Nanobody variants against a Flavobacteriaceae HPt domain

A phenylalanine on one helix of the target, an HPt domain-containing protein from Flavobacteriaceae, offered its ring to several side chains of the starting nanobody. Around it lay a hydrophobic patch bordered by polar and charged residues. All structures and outcomes described here were model-based predictions, and none was tested experimentally.

Target sequence: MKEQAKLDYIDTIAGDDEVFRKKFIGILQSELPLEKAQYENNIVTGAYRAASENVHKIRHKINALGLDQSYEMAVQHESALRENDPSGHIPFMEVLDYMEYYLKTIRV

Starting nanobody: QLQLVESGGGLVQAGGSLRLSCTASGSVFVLGWFRQGPGKEREFVAYIFGSTDDTYYADSVKGRFTISRDNAKNTLYLQMNSLKSEDTAVYYCAAVSEENLREKVWGKGTRVTVSS

Structure prediction before any mutation:
Amino acid sequence: MKEQAKLDYIDTIAGDDEVFRKKFIGILQSELPLEKAQYENNIVTGAYRAASENVHKIRHKINALGLDQSYEMAVQHESALRENDPSGHIPFMEVLDYMEYYLKTIRV
Amino acid sequence: QLQLVESGGGLVQAGGSLRLSCTASGSVFVLGWFRQGPGKEREFVAYIFGSTDDTYYADSVKGRFTISRDNAKNTLYLQMNSLKSEDTAVYYCAAVSEENLREKVWGKGTRVTVSS
Repeated sequence: MKEQAKLDYIDTIAGDDEVFRKKFIGILQSELPLEKAQYENNIVTGAYRAASENVHKIRHKINALGLDQSYEMAVQHESALRENDPSGHIPFMEVLDYMEYYLKTIRV
Repeated sequence: QLQLVESGGGLVQAGGSLRLSCTASGSVFVLGWFRQGPGKEREFVAYIFGSTDDTYYADSVKGRFTISRDNAKNTLYLQMNSLKSEDTAVYYCAAVSEENLREKVWGKGTRVTVSS
């Protein structure tokens, strides 16, 4: 909860290109809910290898939003899931919920 | 690191057509074409967004240029029709890697010259 998402890295990539910036953010907004749902389903069904693949893709979005501490936790959670250890699930879901909330505050 | 290689540039008469290609060494999140004319700043031409294949064009090329991609070949295309002298530029492919959303990568560029 103390770590705050930011757009600094996306702004650096976009520079003055507002079309690029809006599209980049829009993709994050549209993809994250779908990826979160896939991840949750894989956790519920015990498909931890597939869940680790979901975490792998999602962690890049965590990184894009400048959430460095959450990114490191996601890397650890991904590795744990490959060993059938879902113990990082609850804190990972808290990150995903926060990211969805943050992205909804951005008008593009 | 993601690498991009452009090809297909050349000399063409006004009204003619040319197809540019850009081959990526890996999966891309966003891919696009930019250009820089003599004495001008680099400007956006077209985007294609990886997961949705949604496209977007600069007003100056809309209706004349078509961006597309072949995922099996990891290749982006720019079909340029009805070329005008103001289309003369070095055309650059650019992308954001699926594996590192903090990194934008550029190709070396391919020169297009439109003669009257």

Residues were numbered sequentially along each chain, without an antibody numbering scheme. Each design was made from the best design so far, initially the starting nanobody, and its substitutions were carried forward only where stated.

1. R102N replaced the binder's Arg102, which lay against target Tyr9 and Asn63, hydrogen-bonded to Asn63 and formed a salt bridge with Asp68. Compared with the start, its predicted binding was judged far worse. The variant could not be placed reliably on the target. A short, neutral asparagine probably could not sustain arginine's network.

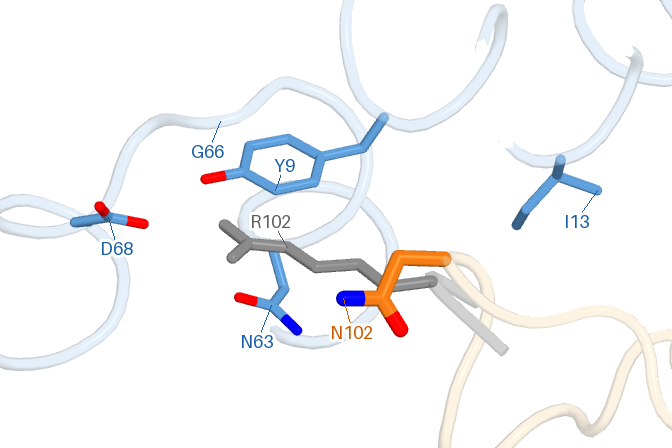
R102N, laid onto the earlier pose, is shown near target Tyr9, Asn63 and Asp68, with the old side chain gray, the new one orange and target residues blue. Throughout, dashed lines are the polar contacts of just the one model drawn; only those that persist from model to model count as bonds in the text.

2. S51F put a large ring in place of the binder's Ser51, a hydrogen-bond partner of target Glu31. As modeled, it appeared to impair binding severely. No dependable pose emerged, and the ring may have been too bulky for this polar edge.

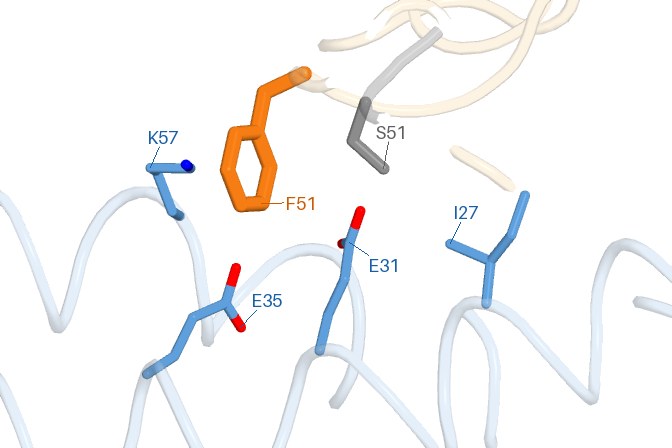
S51F is shown with target Ile27, Glu31, Glu35 and Lys57.

3. V30L+Y47I+E103D changed the binder's Val30, which touched target Phe20; its Tyr47, which touched Phe20 and hydrogen-bonded to Asp17; and its Glu103, which grazed Ile13. The predicted consequence was greatly weakened binding. The pose was uncertain. Packing around target Phe20 may have suffered, but no single substitution could be blamed.

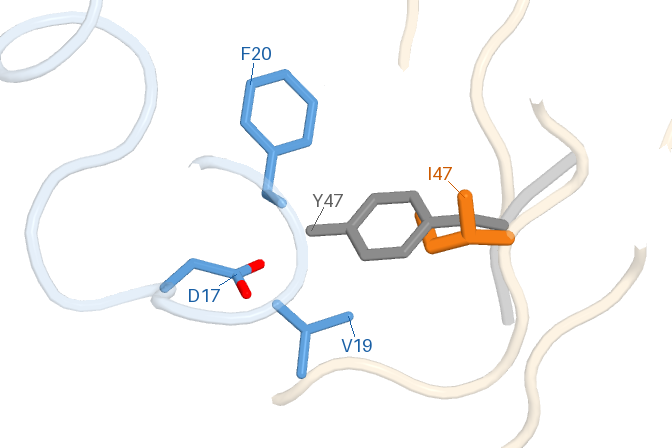
Y47I, laid onto the earlier pose, is shown with target Asp17, Val19 and Phe20.

4. F49K placed a positive charge where the binder's Phe49 had rested on target Lys23 and Ile27. Under this substitution, computed affinity moved sharply downward. The lysine still touched target Ile27 and hydrogen-bonded to Ser30, but left Lys23, and other contacts rearranged. A flexible, charged chain was probably a poor replacement for a ring on this largely nonpolar surface.

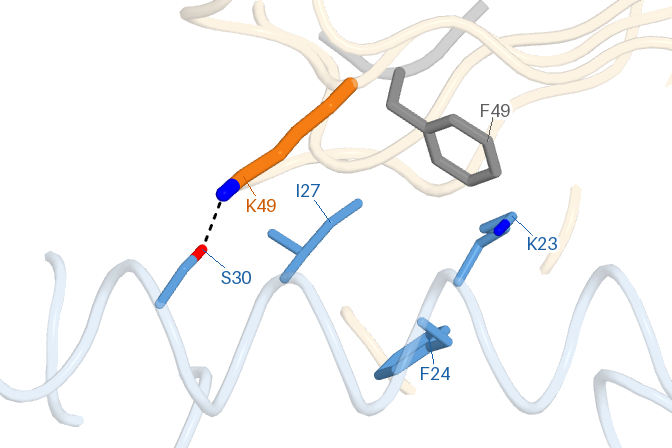
F49K is shown with target Lys23, Phe24, Ile27 and Ser30.

5. E98L+N100D+R102L altered the binder's Glu98, which brushed target Lys57 and His60; its Asn100, which brushed Asn63; and its Arg102, the partner of Tyr9, Asn63 and Asp68. Against the best design so far, modeled binding was judged far worse. No convincing arrangement was found. Losing arginine's polar bonds was a plausible cause, although the other substitutions could have contributed.

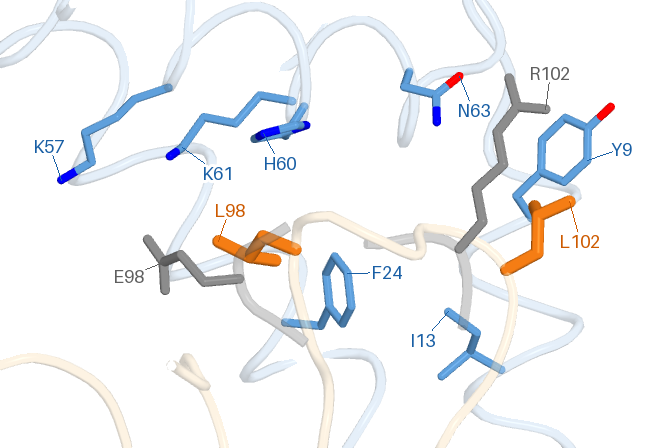
R102L and E98L, laid onto the earlier pose, are shown with target Tyr9, Lys57, His60 and Asn63.

6. F29V shrank the binder's Phe29, which sat against target Phe24 and Ile27. In the model, it appeared to impair binding. Valine reached both residues too, so the list of partners did not explain the loss, though a smaller side chain may have buried less of them.

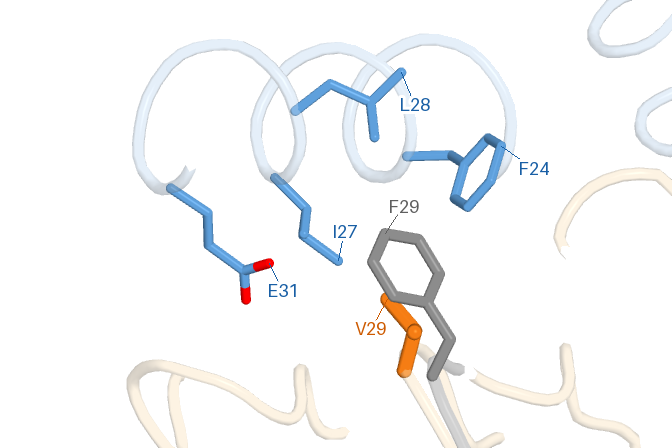
F29V is shown with target Phe24, Ile27 and Leu28.

7. R102V put a small hydrophobic residue where the binder's arginine had engaged target Tyr9, Asn63 and Asp68. The expected consequence was weakened binding. Valine still leaned on Tyr9 and Asn63, but the hydrogen bonds and salt bridge were gone, which probably accounted for the decline. The surviving packing may explain why it fared less badly than asparagine.

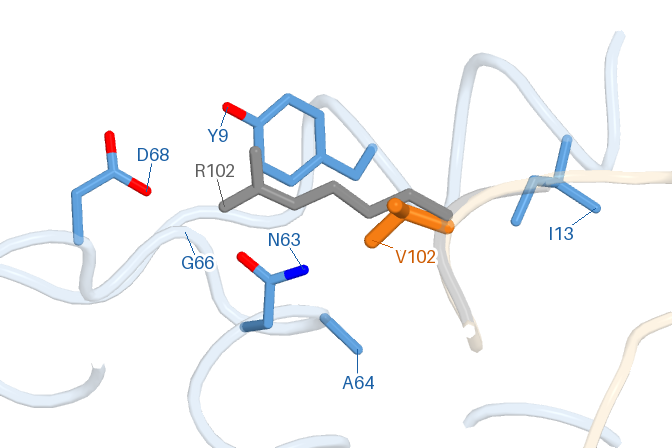
R102V is shown with target Tyr9, Asn63 and Asp68.

8. E98R reversed the charge of the binder's Glu98, which only skimmed target Lys57 and His60. Under E98R, predicted affinity moved upward, and this became the best design so far. The arginine formed a salt bridge with target Glu31, which lost its hydrogen bond to binder Ser51, while binder Lys104 gained contact with target Phe20. The new charge pair apparently outweighed both that loss and the nearby positive charge of target Lys61.

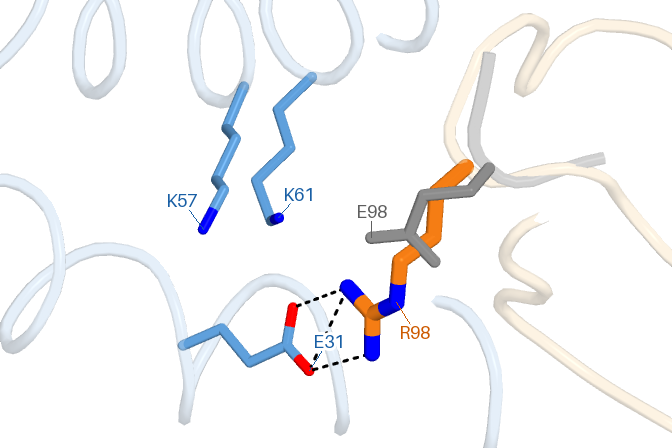
E98R is shown with target Glu31, Lys57 and Lys61.

9. Y56F removed the hydroxyl from the binder's Tyr56, which touched target Val19. Set against the E98R design, its predicted binding was judged about equivalent. Phenylalanine kept the same contact, suggesting that the hydroxyl added little.

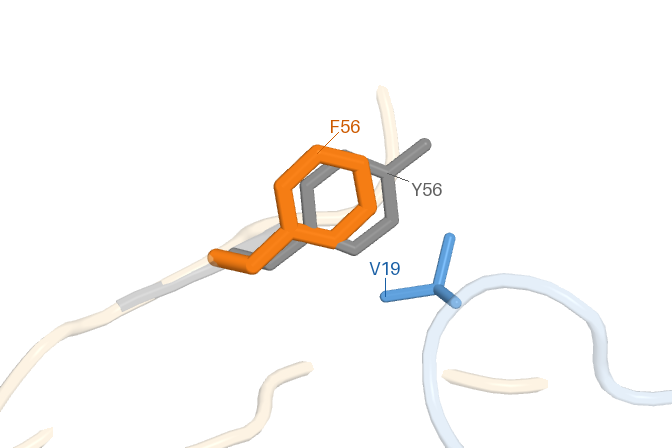
Y56F is shown with target Val19.

10. K104Y replaced the binder's Lys104, which lay along target Ile13 and Phe20 and hydrogen-bonded to the Ile13 backbone. As modeled, it appeared to enhance binding, and it was carried forward with E98R. Tyrosine lost the hydrogen bond but kept both neighbors, whose nonpolar side chains probably suited a ring better. Elsewhere, binder Thr52 and Asp54 met target Lys23, Thr52 also reached Ile27, and binder Val96 left target Phe20 and Phe24.

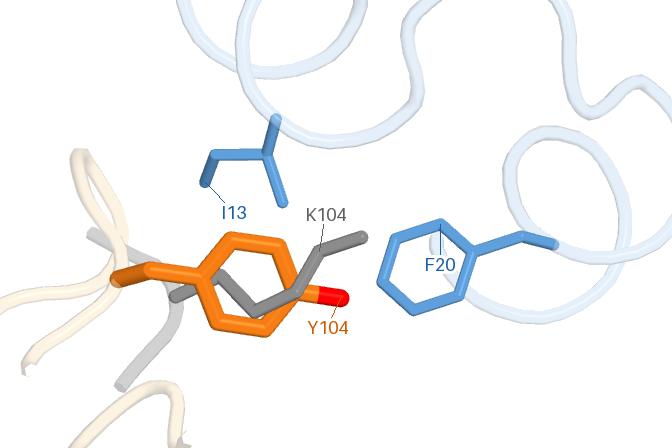
K104Y is shown with target Ile13 and Phe20.

11. F49K was made in the E98R+K104Y design, where the binder's Phe49 covered target Phe20, Lys23 and Ile27. The computed consequence was much weaker binding. This time no trustworthy pose remained, reinforcing the inference that the patch favored a nonpolar ring over a charge.

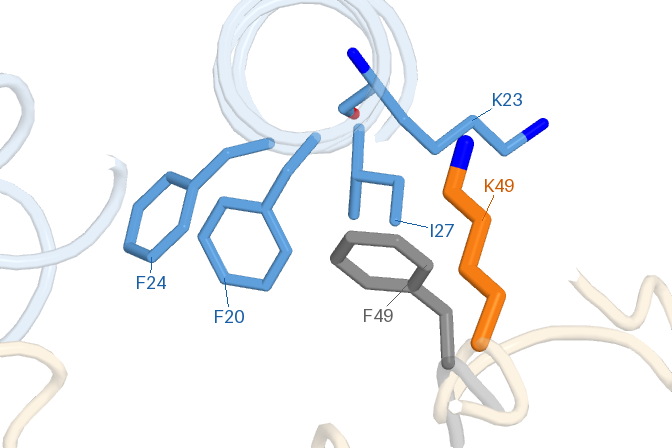
F49K, laid onto the earlier pose, is shown with target Phe20, Lys23, Phe24 and Ile27.

12. Y104N exchanged the binder's Tyr104, in contact with target Ile13 and Phe20, for a small amide. Under this substitution, modeled affinity moved downward. Asparagine hardly reached Ile13 and lost Phe20, presumably being too short and polar to cover them.

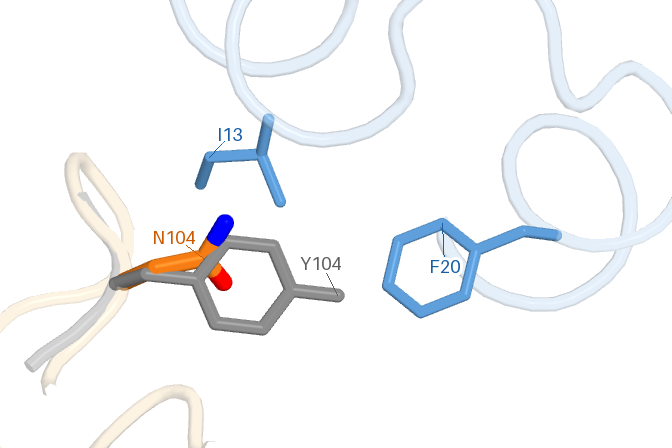
Y104N is shown with target Ile13 and Phe20.

13. E99L replaced the binder's Glu99, whose side chain hydrogen-bonded to target His56 and His60. Compared with the best design so far, its computed binding was judged worse. Leucine preserved the packing and backbone hydrogen bond to His60 but lost both side-chain bonds, suggesting that the carboxylate mattered.

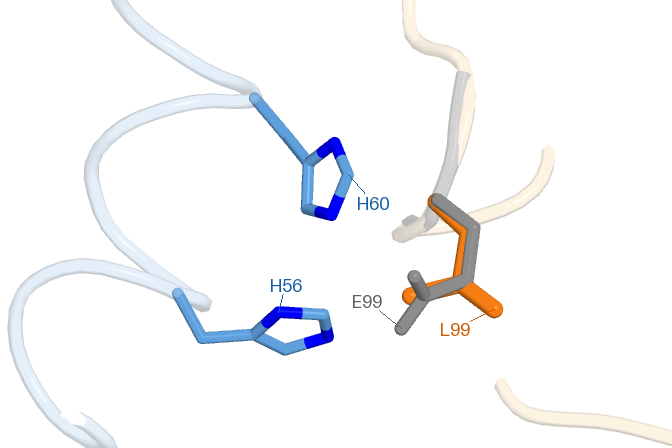
E99L is shown with target His56 and His60.

14. E103L removed the charge of the binder's Glu103, which made only glancing contact with target Ile13. In the model, it appeared to leave binding essentially unaffected. Leucine's contact was just as faint, so this position probably contributed little to the interface.

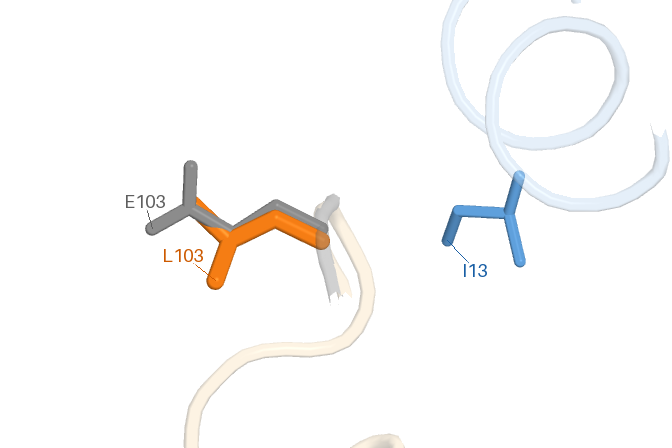
E103L is shown with target Ile13.

15. Y104R put a positive charge where the binder's Tyr104 had rested on target Ile13 and Phe20. The predicted consequence was weakened binding. Arginine touched Phe20 and hydrogen-bonded to the Ile13 backbone, much as lysine had, while binder Thr52 and Asp54 lost their packing against the target. That hydrogen bond again seemed worth less than an aromatic ring.

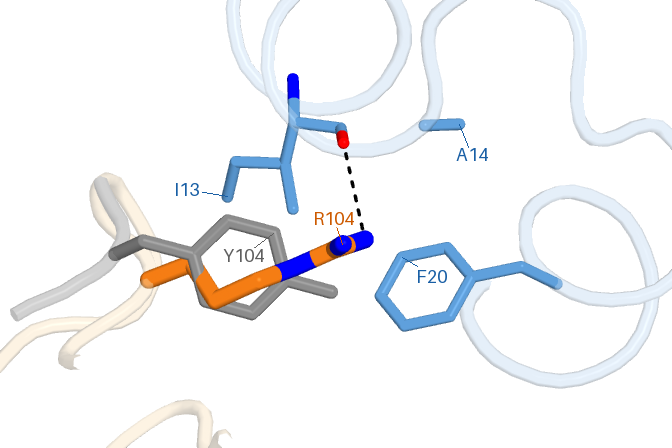
Y104R is shown with target Ile13, Ala14 and Phe20.

16. T52E introduced an acid at the binder's Thr52, which touched target Lys23 and Ile27. Under T52E, expected affinity scarcely moved. Glutamate found no lasting partner on the target, implying that the threonine's contacts were dispensable.

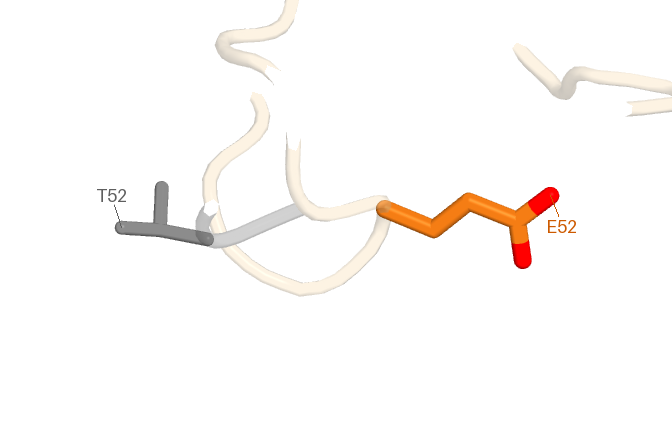
T52E is shown with the old binder laid onto the new pose and no target residue near enough to draw.

17. Y47T+G50D+Y56N changed the binder's Tyr47, which hydrogen-bonded to target Asp17 and touched Phe20; its Gly50, which had no consistent partner; and its Tyr56, which touched target Val19. Against the best design so far, predicted binding was judged better, and all three substitutions were kept. Binder Thr47 and Asn56 both met target Phe20, while Asp50 stayed unengaged. Target Lys23 gained hydrogen bonds to binder Asn56 and the Thr55 backbone but lost a salt bridge with Asp54. The new bonds may have helped, though no substitution's share was isolated.

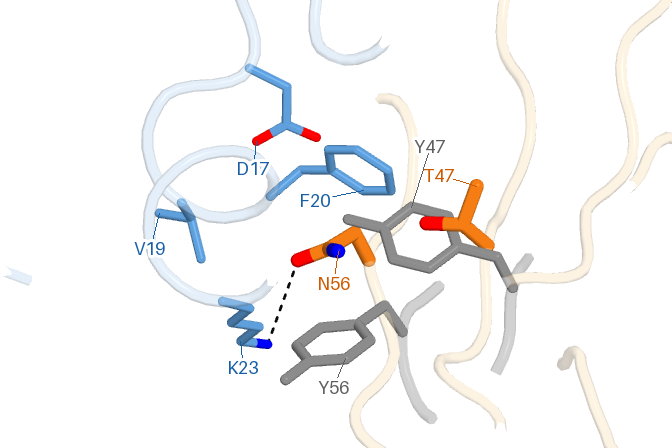
Y56N and Y47T are shown with target Asp17, Val19, Phe20 and Lys23.

18. F49L substituted an aliphatic side chain for the binder's Phe49, which now spanned target Phe20, Lys23, Phe24 and Ile27. As modeled, it appeared to impair binding severely. Leucine missed target Phe24, and binder Phe29, Thr52 and Asn56 each lost some packing. Hydrophobicity alone seemed insufficient without the ring's size and flat shape.

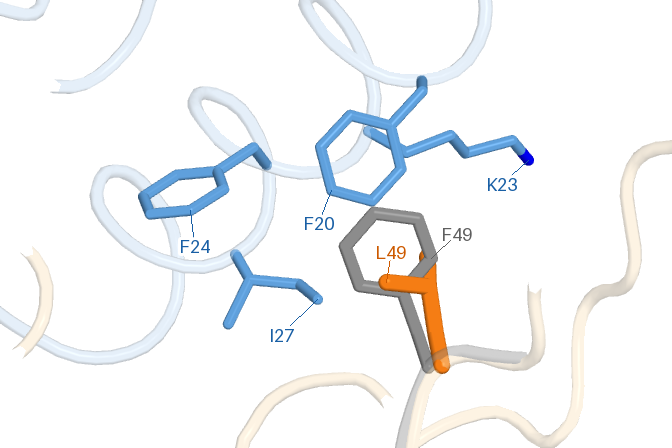
F49L is shown with target Phe20, Lys23, Phe24 and Ile27.

The best of the series was design 17, carrying Y47T+G50D+Y56N+E98R+K104Y. Its predicted binding was far better than that of the start, and its interface was modeled with confidence.

Final nanobody: QLQLVESGGGLVQAGGSLRLSCTASGSVFVLGWFRQGPGKEREFVATIFDSTDDTNYADSVKGRFTISRDNAKNTLYLQMNSLKSEDTAVYYCAAVSRENLREYVWGKGTRVTVSS

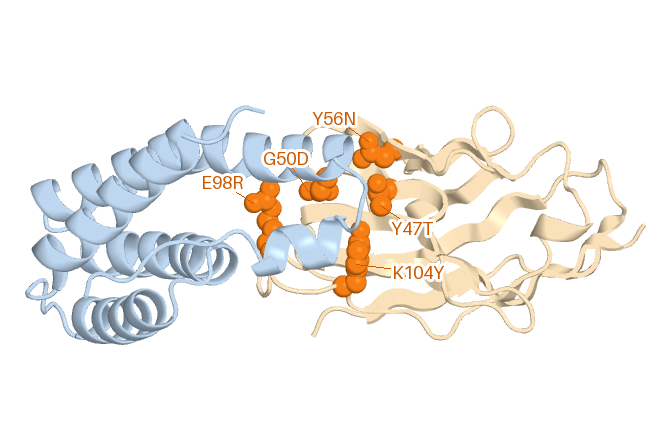
The whole final complex is shown with the target pale blue, the binder pale orange and the side chains that differ from the start as orange spheres.

Overall, the predictions favored aromatic side chains on the target's hydrophobic patch: binder Phe49 across Phe20, Phe24 and Ile27, binder Phe29 on Phe24, Ile27 and Leu28, and binder Tyr104 beside Ile13. Around the patch they favored matched polar partners: binder Arg102 for target Tyr9, Asn63 and Asp68, binder Glu99 for His56 and His60, and binder Arg98 for Glu31. The binder's Thr47, Asp50 and Asn56 were supported only as a set, while its positions 52 and 103 tolerated the single substitutions tried. The predictions argued against smaller or charged replacements for the rings at binder positions 49 and 104, valine at 29, a bulky ring at 51, and giving up the charged side chains at 99 and 102.